# Side-chain replacements in a minibinder against a Planococcaceae group-specific protein

The target was a group-specific protein from Planococcaceae, possibly a single domain of it.

Target sequence: MGQLLQLNEAQLEGMIREELRQRLNHLEHRHTFWDLPELERQTCMSRSFILDQFFYDDRFKKIRFKIGAKWYMPAKETEEFLLTWLRERQER

Starting binder sequence: SRELVAAIREVFRVLGRIRSKRELEEAIREFARRFARAGYTPQQLMRAVRRNPELRRMYKPLPDAFEAVLDAVDELSQ

All structures and effects on binding described here were computed, not measured experimentally.

## Design 1

The first replacement was glutamine 43 to asparagine, in binder helix 3, where the glutamine rested against target Tyr56. The variant ranked lower than the parent sequence. It yielded no reliable pose, so its contacts were unknown, but the shorter amide may have reached the tyrosine ring less easily.

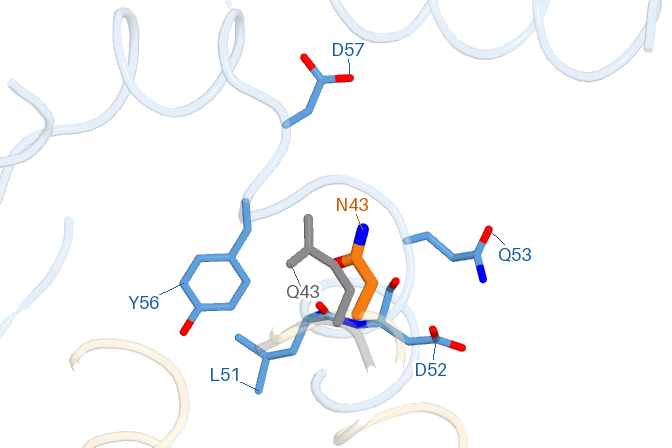
Glutamine 43 (gray, old side chain) to asparagine (orange, new side chain), with target residues in blue, including Asp52 and Tyr56. Only one of the repeated predictions is pictured each time, with dashes for its possible hydrogen bonds; the discussion ignores those that don't recur across predictions.

## Design 2

Helix 3 received two replacements, methionine 46 to leucine and arginine 50 to alanine. Met46 lay against target Ser48, Leu51 and Asp52, while Arg50 contacted target Ser48 and Phe49 and formed a salt bridge with Asp52. The calculation disfavored the pair. No dependable complex emerged. Alanine cannot form that salt bridge, a plausible cost, although the leucine may also have contributed.

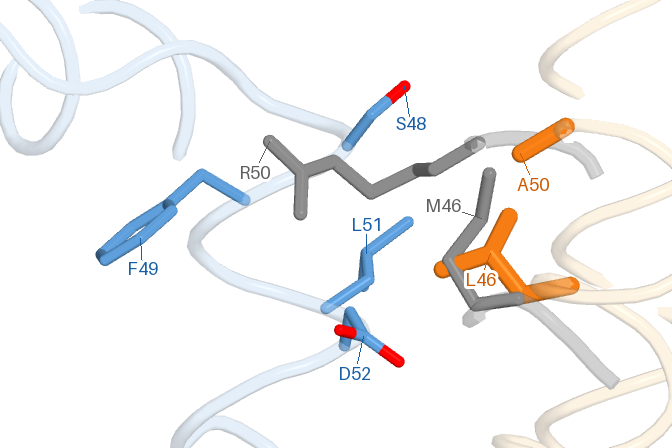
Methionine 46 to leucine and arginine 50 to alanine, with target Ser48, Phe49, Leu51 and Asp52.

## Design 3

In helix 4, which was changed by replacing arginine 56 with methionine, the original side chain made no persistent target contact. The replacement was predicted to be beneficial and entered the parent sequence. Met56 only grazed target Ser48, and binder Arg50 gained a hydrogen bond to that serine. The effect may have been indirect, since the methionine's own contact explained little.

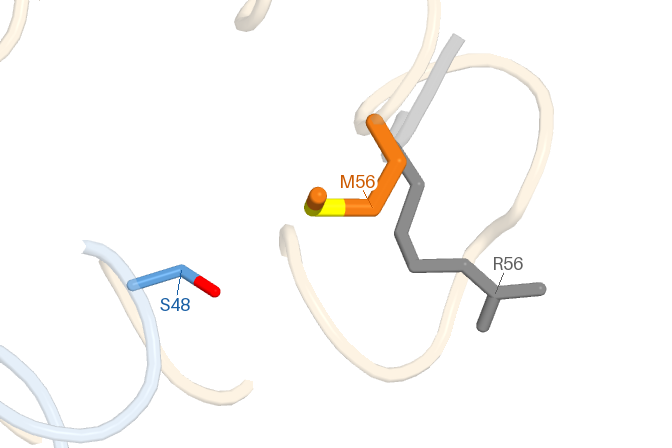
Arginine 56 to methionine, with target Ser48.

## Design 4

Proline 63 to lysine was combined with glutamate 67 to aspartate in helix 5. Pro63 brushed target Arg47, while Glu67 packed against target Arg47 and Leu51 and paired with the arginine's charge. This design ranked far lower than the parent sequence and could not be placed reliably on the target. Aspartate may have been too short to keep the glutamate's contacts, but its effect was not separated from that of the lysine.

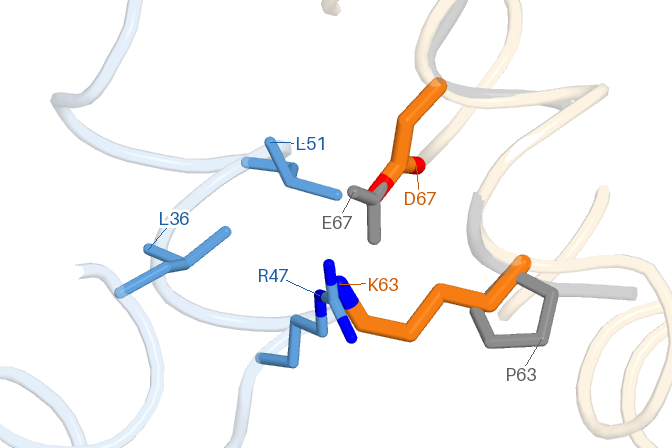
Proline 63 to lysine and glutamate 67 to aspartate, overlaid on the parent pose, with target Leu36, Arg47 and Leu51.

## Design 5

The replacements were methionine 46 to isoleucine and aspartate 71 to serine. Met46 contacted target Ser48, Leu51 and Asp52. Asp71, in helix 5, hydrogen-bonded to target Tyr56 and Trp71, leaned on the tryptophan and formed a salt bridge with target Lys66.

The pair was expected to enhance affinity greatly, and both replacements were carried forward. Ile46 kept the methionine's partners. Ser71 bonded to target Tyr56, including through a backbone hydrogen bond, while binder Glu67 gained a hydrogen bond to target Trp71. A less flexible hydrophobic side chain at 46 or the rearranged hydrogen bonds could have been responsible.

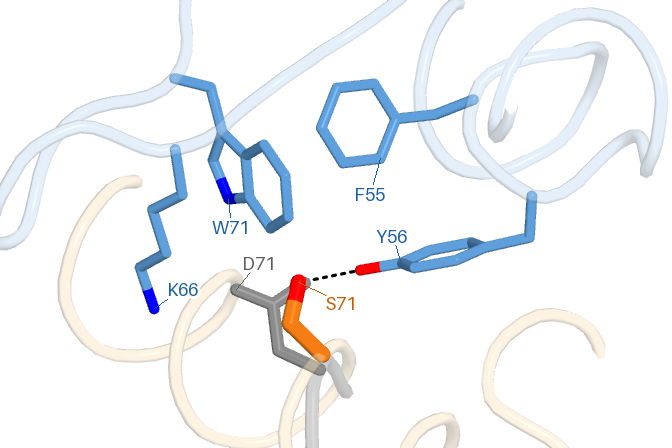
Aspartate 71 to serine, with target Phe55, Tyr56, Lys66 and Trp71.

## Design 6

Glutamate 67 to valine altered a residue that now lay against target Leu51 and hydrogen-bonded to target Trp71. The calculation strongly disfavored it. Val67 touched target Leu36, Arg47 and Leu51, and binder Ser71 settled against the tryptophan. The short, branched valine probably lacked the reach to compensate for the lost hydrogen bond, and it is also a poor helix former.

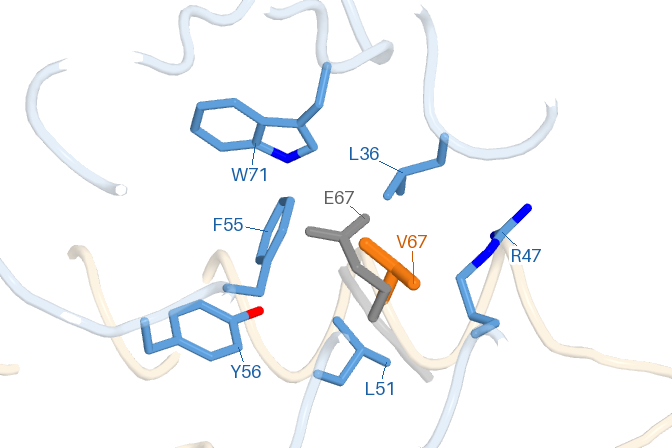
Glutamate 67 to valine, with target Leu36, Arg47, Leu51 and Trp71.

## Design 7

Glutamate 67 to methionine removed the same carboxylate, which linked the binder to target Trp71 beside its contact with Leu51. The replacement was predicted to be neutral, and the parent sequence was retained. Met67 spread across target Leu36, Arg47, Leu51, Phe55 and Trp71, and binder Arg47 gained a hydrogen bond to the backbone of target Asp52. A long, flexible side chain apparently recovered through nonpolar packing what the glutamate's hydrogen bond had supplied.

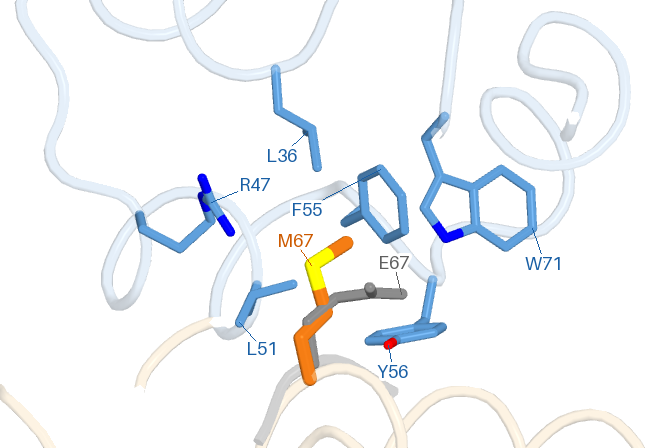
Glutamate 67 to methionine, with target Leu36, Arg47, Leu51, Phe55 and Trp71.

## Design 8

Proline 63 to alanine accompanied glutamate 67 to tyrosine. The proline had marginal contact with target Arg47, and the glutamate engaged target Leu51 and Trp71. Together they were predicted to be highly deleterious. The binding pose was uncertain. A rigid ring may have fitted poorly where flexible side chains were accepted, though a cost from losing the proline could not be excluded.

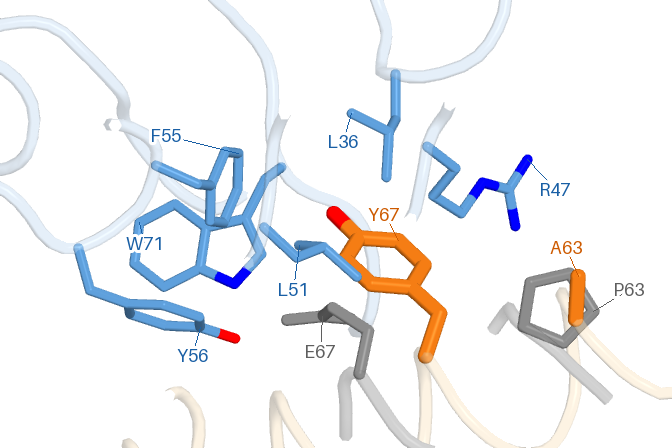
Proline 63 to alanine and glutamate 67 to tyrosine, with target Arg47, Leu51, Phe55 and Trp71.

## Design 9

Aspartate 74 to glutamate lengthened a helix 5 side chain that rested on target Tyr56 and formed a salt bridge with target Lys61. A large reduction in affinity was expected.

Glu74 stayed on Tyr56 but paired with target Arg64 instead. Binder Glu67 traded its bond to target Trp71 for a salt bridge with target Arg47, and binder Glu75 paired with target Lys66. Binder Ser71 bonded to the tryptophan but lost its backbone hydrogen bond with Tyr56, and binder Leu70 left target Leu51. The extra methylene seemingly disturbed the seating of helix 5, at a cost the new salt bridges did not repay.

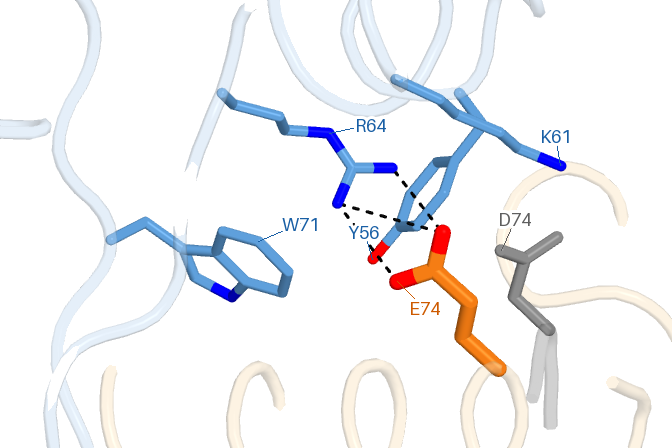
Aspartate 74 to glutamate, with target Tyr56, Lys61, Arg64 and Trp71.

## Design 10

Binder helix 3 carried arginine 47 to histidine and arginine 50 to glutamate. Both arginines formed salt bridges with target Asp52, and Arg50 also lay along target Ser48 and Phe49. The variant ranked much lower. His47 hydrogen-bonded to Asp52, and Glu50 bonded to Ser48 and the Phe49 backbone, but both salt bridges were gone. Glu50 also brought a negative charge close to Asp52, suggesting that repulsion compounded the loss.

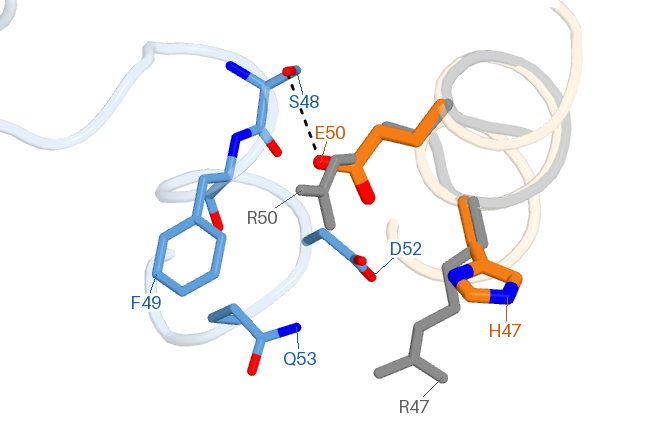
Arginine 47 to histidine and arginine 50 to glutamate, with target Ser48, Phe49 and Asp52.

## Design 11

Glutamate 67 to methionine was paired with serine 71 to aspartate. The glutamate contacted target Leu51 and Trp71, and the serine hydrogen-bonded to target Tyr56. This combination was favored by the calculation and became the parent sequence.

Met67 covered target Leu36, Arg47, Leu51 and Phe55, while Asp71 bonded to both Tyr56 and Trp71. Binder Arg47 gained a bond to the target Asp52 backbone, and binder Asp74 added a salt bridge with target Arg64. Because methionine alone had been neutral in design 7, the aspartate appeared to supply the gain in this setting, probably by restoring a hydrogen-bond partner for the tryptophan.

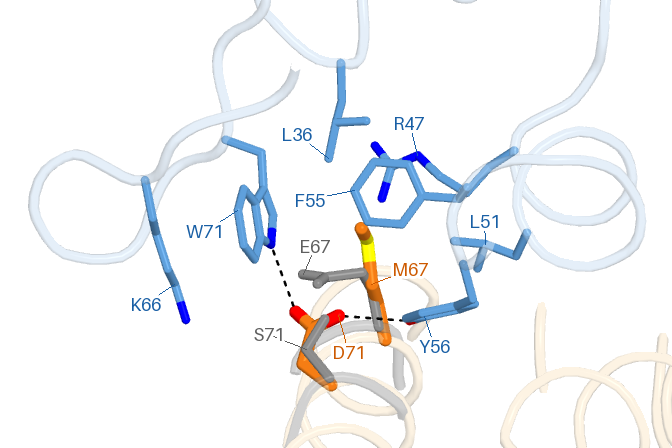
Glutamate 67 to methionine and serine 71 to aspartate, with target Leu36, Leu51, Phe55, Tyr56 and Trp71.

## Design 12

Glutamate 23 to glycine affected helix 2, at a position with no lasting target contact. It was predicted to be harmless but was not adopted. The glycine made no lasting contact either, consistent with a site outside the interface.

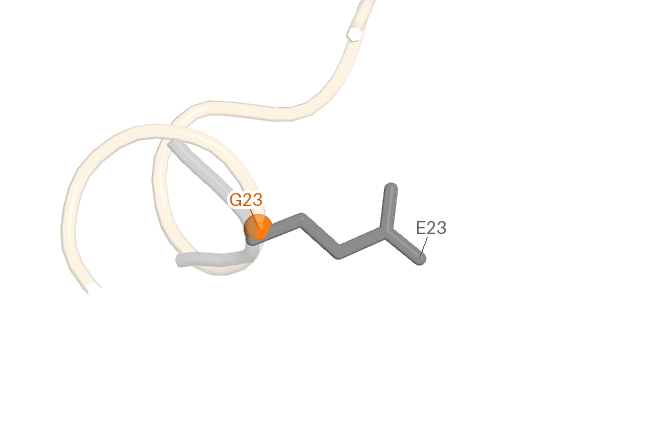
Glutamate 23 to glycine, with no target residue near enough to be drawn.

## Design 13

Isoleucine 46 to arginine changed the residue seated against target Ser48, Leu51 and Asp52. The replacement was predicted to be very harmful, and the modelled pose was unreliable. Despite the nearby target aspartate, a long, charged side chain was probably hard to accommodate against Leu51.

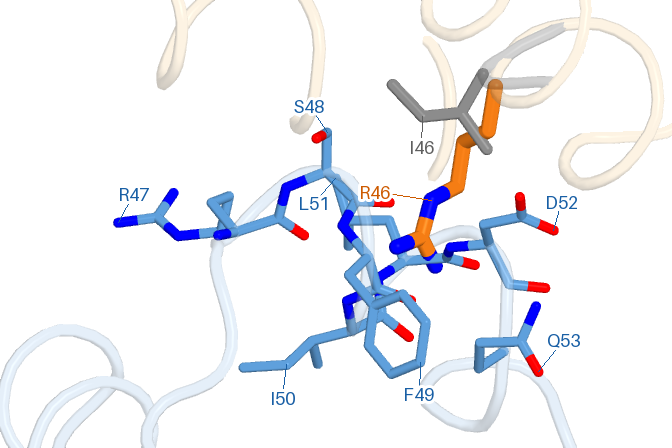
Isoleucine 46 to arginine, overlaid on the parent pose, with target Ser48, Leu51 and Asp52.

## Design 14

Isoleucine 46 to valine was combined with leucine 70 to methionine. Ile46 contacted target Ser48, Leu51 and Asp52, and Leu70, in helix 5, spanned target Leu51 and Tyr56. The pair was expected to reduce affinity. Both new residues kept those partners, but binder Met67 lost contact with target Arg47, and binder Asp74 lost its salt bridge with target Arg64. Either change of shape may have loosened the fit around Leu51.

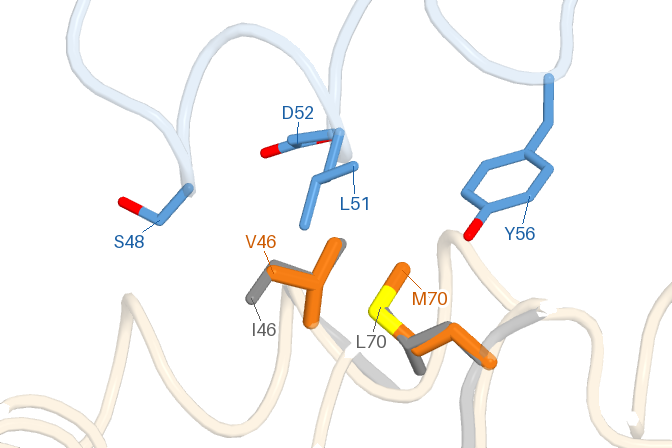
Isoleucine 46 to valine and leucine 70 to methionine, with target Ser48, Leu51, Asp52 and Tyr56.

## Design 15

Isoleucine 46 to tyrosine placed an aromatic residue at the position facing target Ser48, Leu51 and Asp52. The design was heavily disfavored by the calculation and gave no trustworthy pose. Taken with the arginine variant, this suggested a confined site suited to a medium-sized aliphatic side chain.

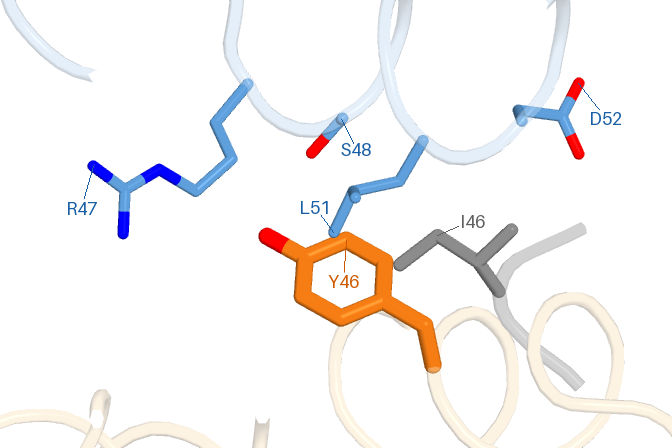
Isoleucine 46 to tyrosine, with target Arg47, Ser48, Leu51 and Asp52.

## Design 16

Leucine 70 to alanine shortened the side chain lying across target Leu51 and Tyr56. It ranked far below the parent sequence. Ala70 lost Leu51 and scarcely reached Tyr56. Binder Arg50 gained a hydrogen bond to target Ser48, while binder Asp74 lost its pairing with target Arg64. The missing hydrophobic packing was the likeliest cause.

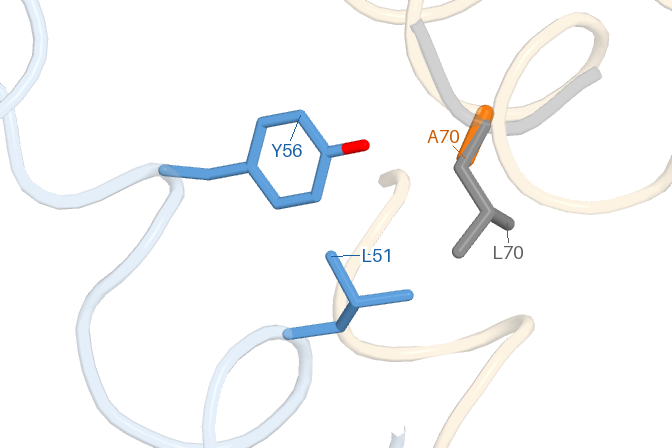
Leucine 70 to alanine, with target Leu51 and Tyr56.

## Design 17

Glutamate 23 to glycine was joined by proline 63 to lysine. Glu23 had no regular target contact, and Pro63 only skimmed target Arg47. The predicted effect was neutral, leaving the parent sequence unchanged.

Gly23 made no steady contact, and Lys63 lightly touched target Glu40 and Arg47. Binder Asp74 lost its salt bridge with target Arg64, which therefore seemed dispensable. Tolerance of the lysine also pointed to Asp67 as the liability in design 4, although the parent sequences differed.

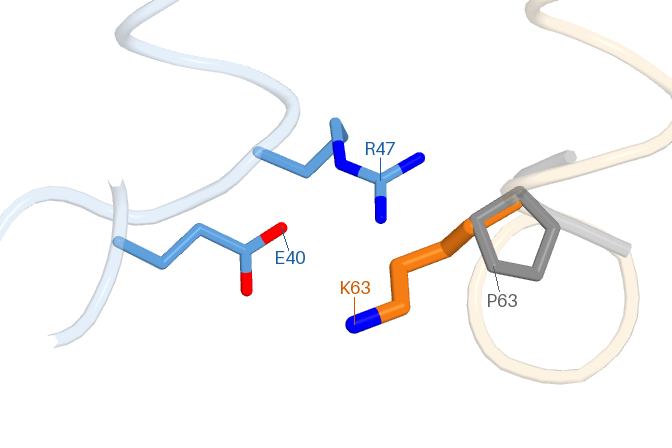
Proline 63 to lysine, with target Glu40 and Arg47.

## Design 18

Leucine 70 to tyrosine was made together with aspartate 74 to glutamate. Leu70 packed against target Leu51 and Tyr56, while Asp74 touched Tyr56 and paired with target Lys61 and Arg64. The combination was predicted to be severely deleterious. No well-defined pose was obtained. Glu74 alone had been strongly disfavored in design 9, so any additional crowding by the tyrosine remained conjectural.

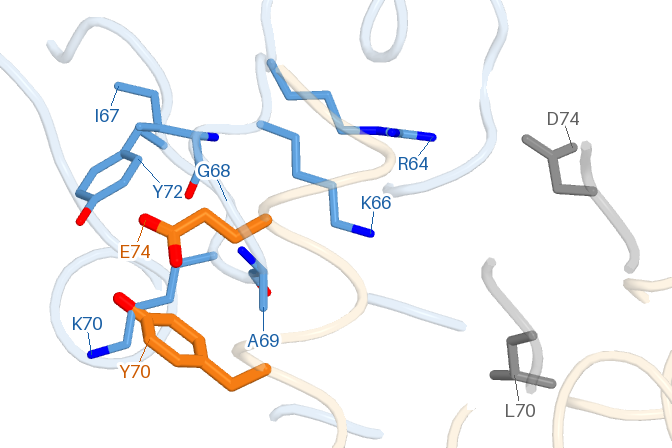
Leucine 70 to tyrosine and aspartate 74 to glutamate, overlaid on the parent pose, with target Arg64, Lys66 and Tyr72.

## Resulting binder and target preferences

Design 11 was the best overall, ranking far higher than the starting binder, with a confidently predicted interface. It retained methionine 46 to isoleucine, arginine 56 to methionine and glutamate 67 to methionine, and position 71 had returned to aspartate.

Final binder sequence: SRELVAAIREVFRVLGRIRSKRELEEAIREFARRFARAGYTPQQLIRAVRRNPELMRMYKPLPDAFMAVLDAVDELSQ

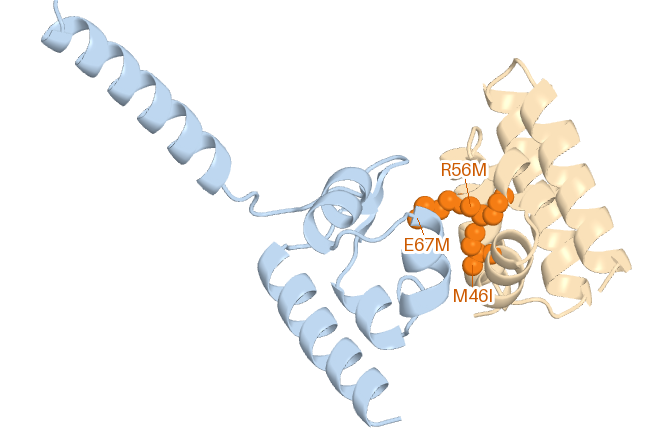
The final complex, with the target in pale blue, the binder in pale orange and side chains differing from the start as orange spheres.

The predictions favored an interface carried by binder helices 3 and 5, with well-fitted hydrophobic side chains around target Leu51. These were isoleucine at 46, leucine at 70 and a long, flexible residue at 67, where methionine paired well with Asp71. Methionine was also preferred to arginine at peripheral binder position 56.

Around this core, the calculation favored complementary polar groups. Binder Arg47 and Arg50 faced target Asp52, binder Asp71 bonded to target Tyr56 and Trp71, and binder Asp74 reached target Lys61. Binder Pro42 and Gln43 also lay against Tyr56, and binder Asp64 paired with target Arg47. Glycine at 23 and lysine at 63 were tolerated.

On these predictions, a binder should avoid asparagine at 43, bulky or charged residues at 46, valine at 67, alanine at 70 and glutamate at 74. Evidence from paired replacements also argued, less directly, against aspartate or tyrosine at 67 and against removing or reversing the positive charge facing target Asp52.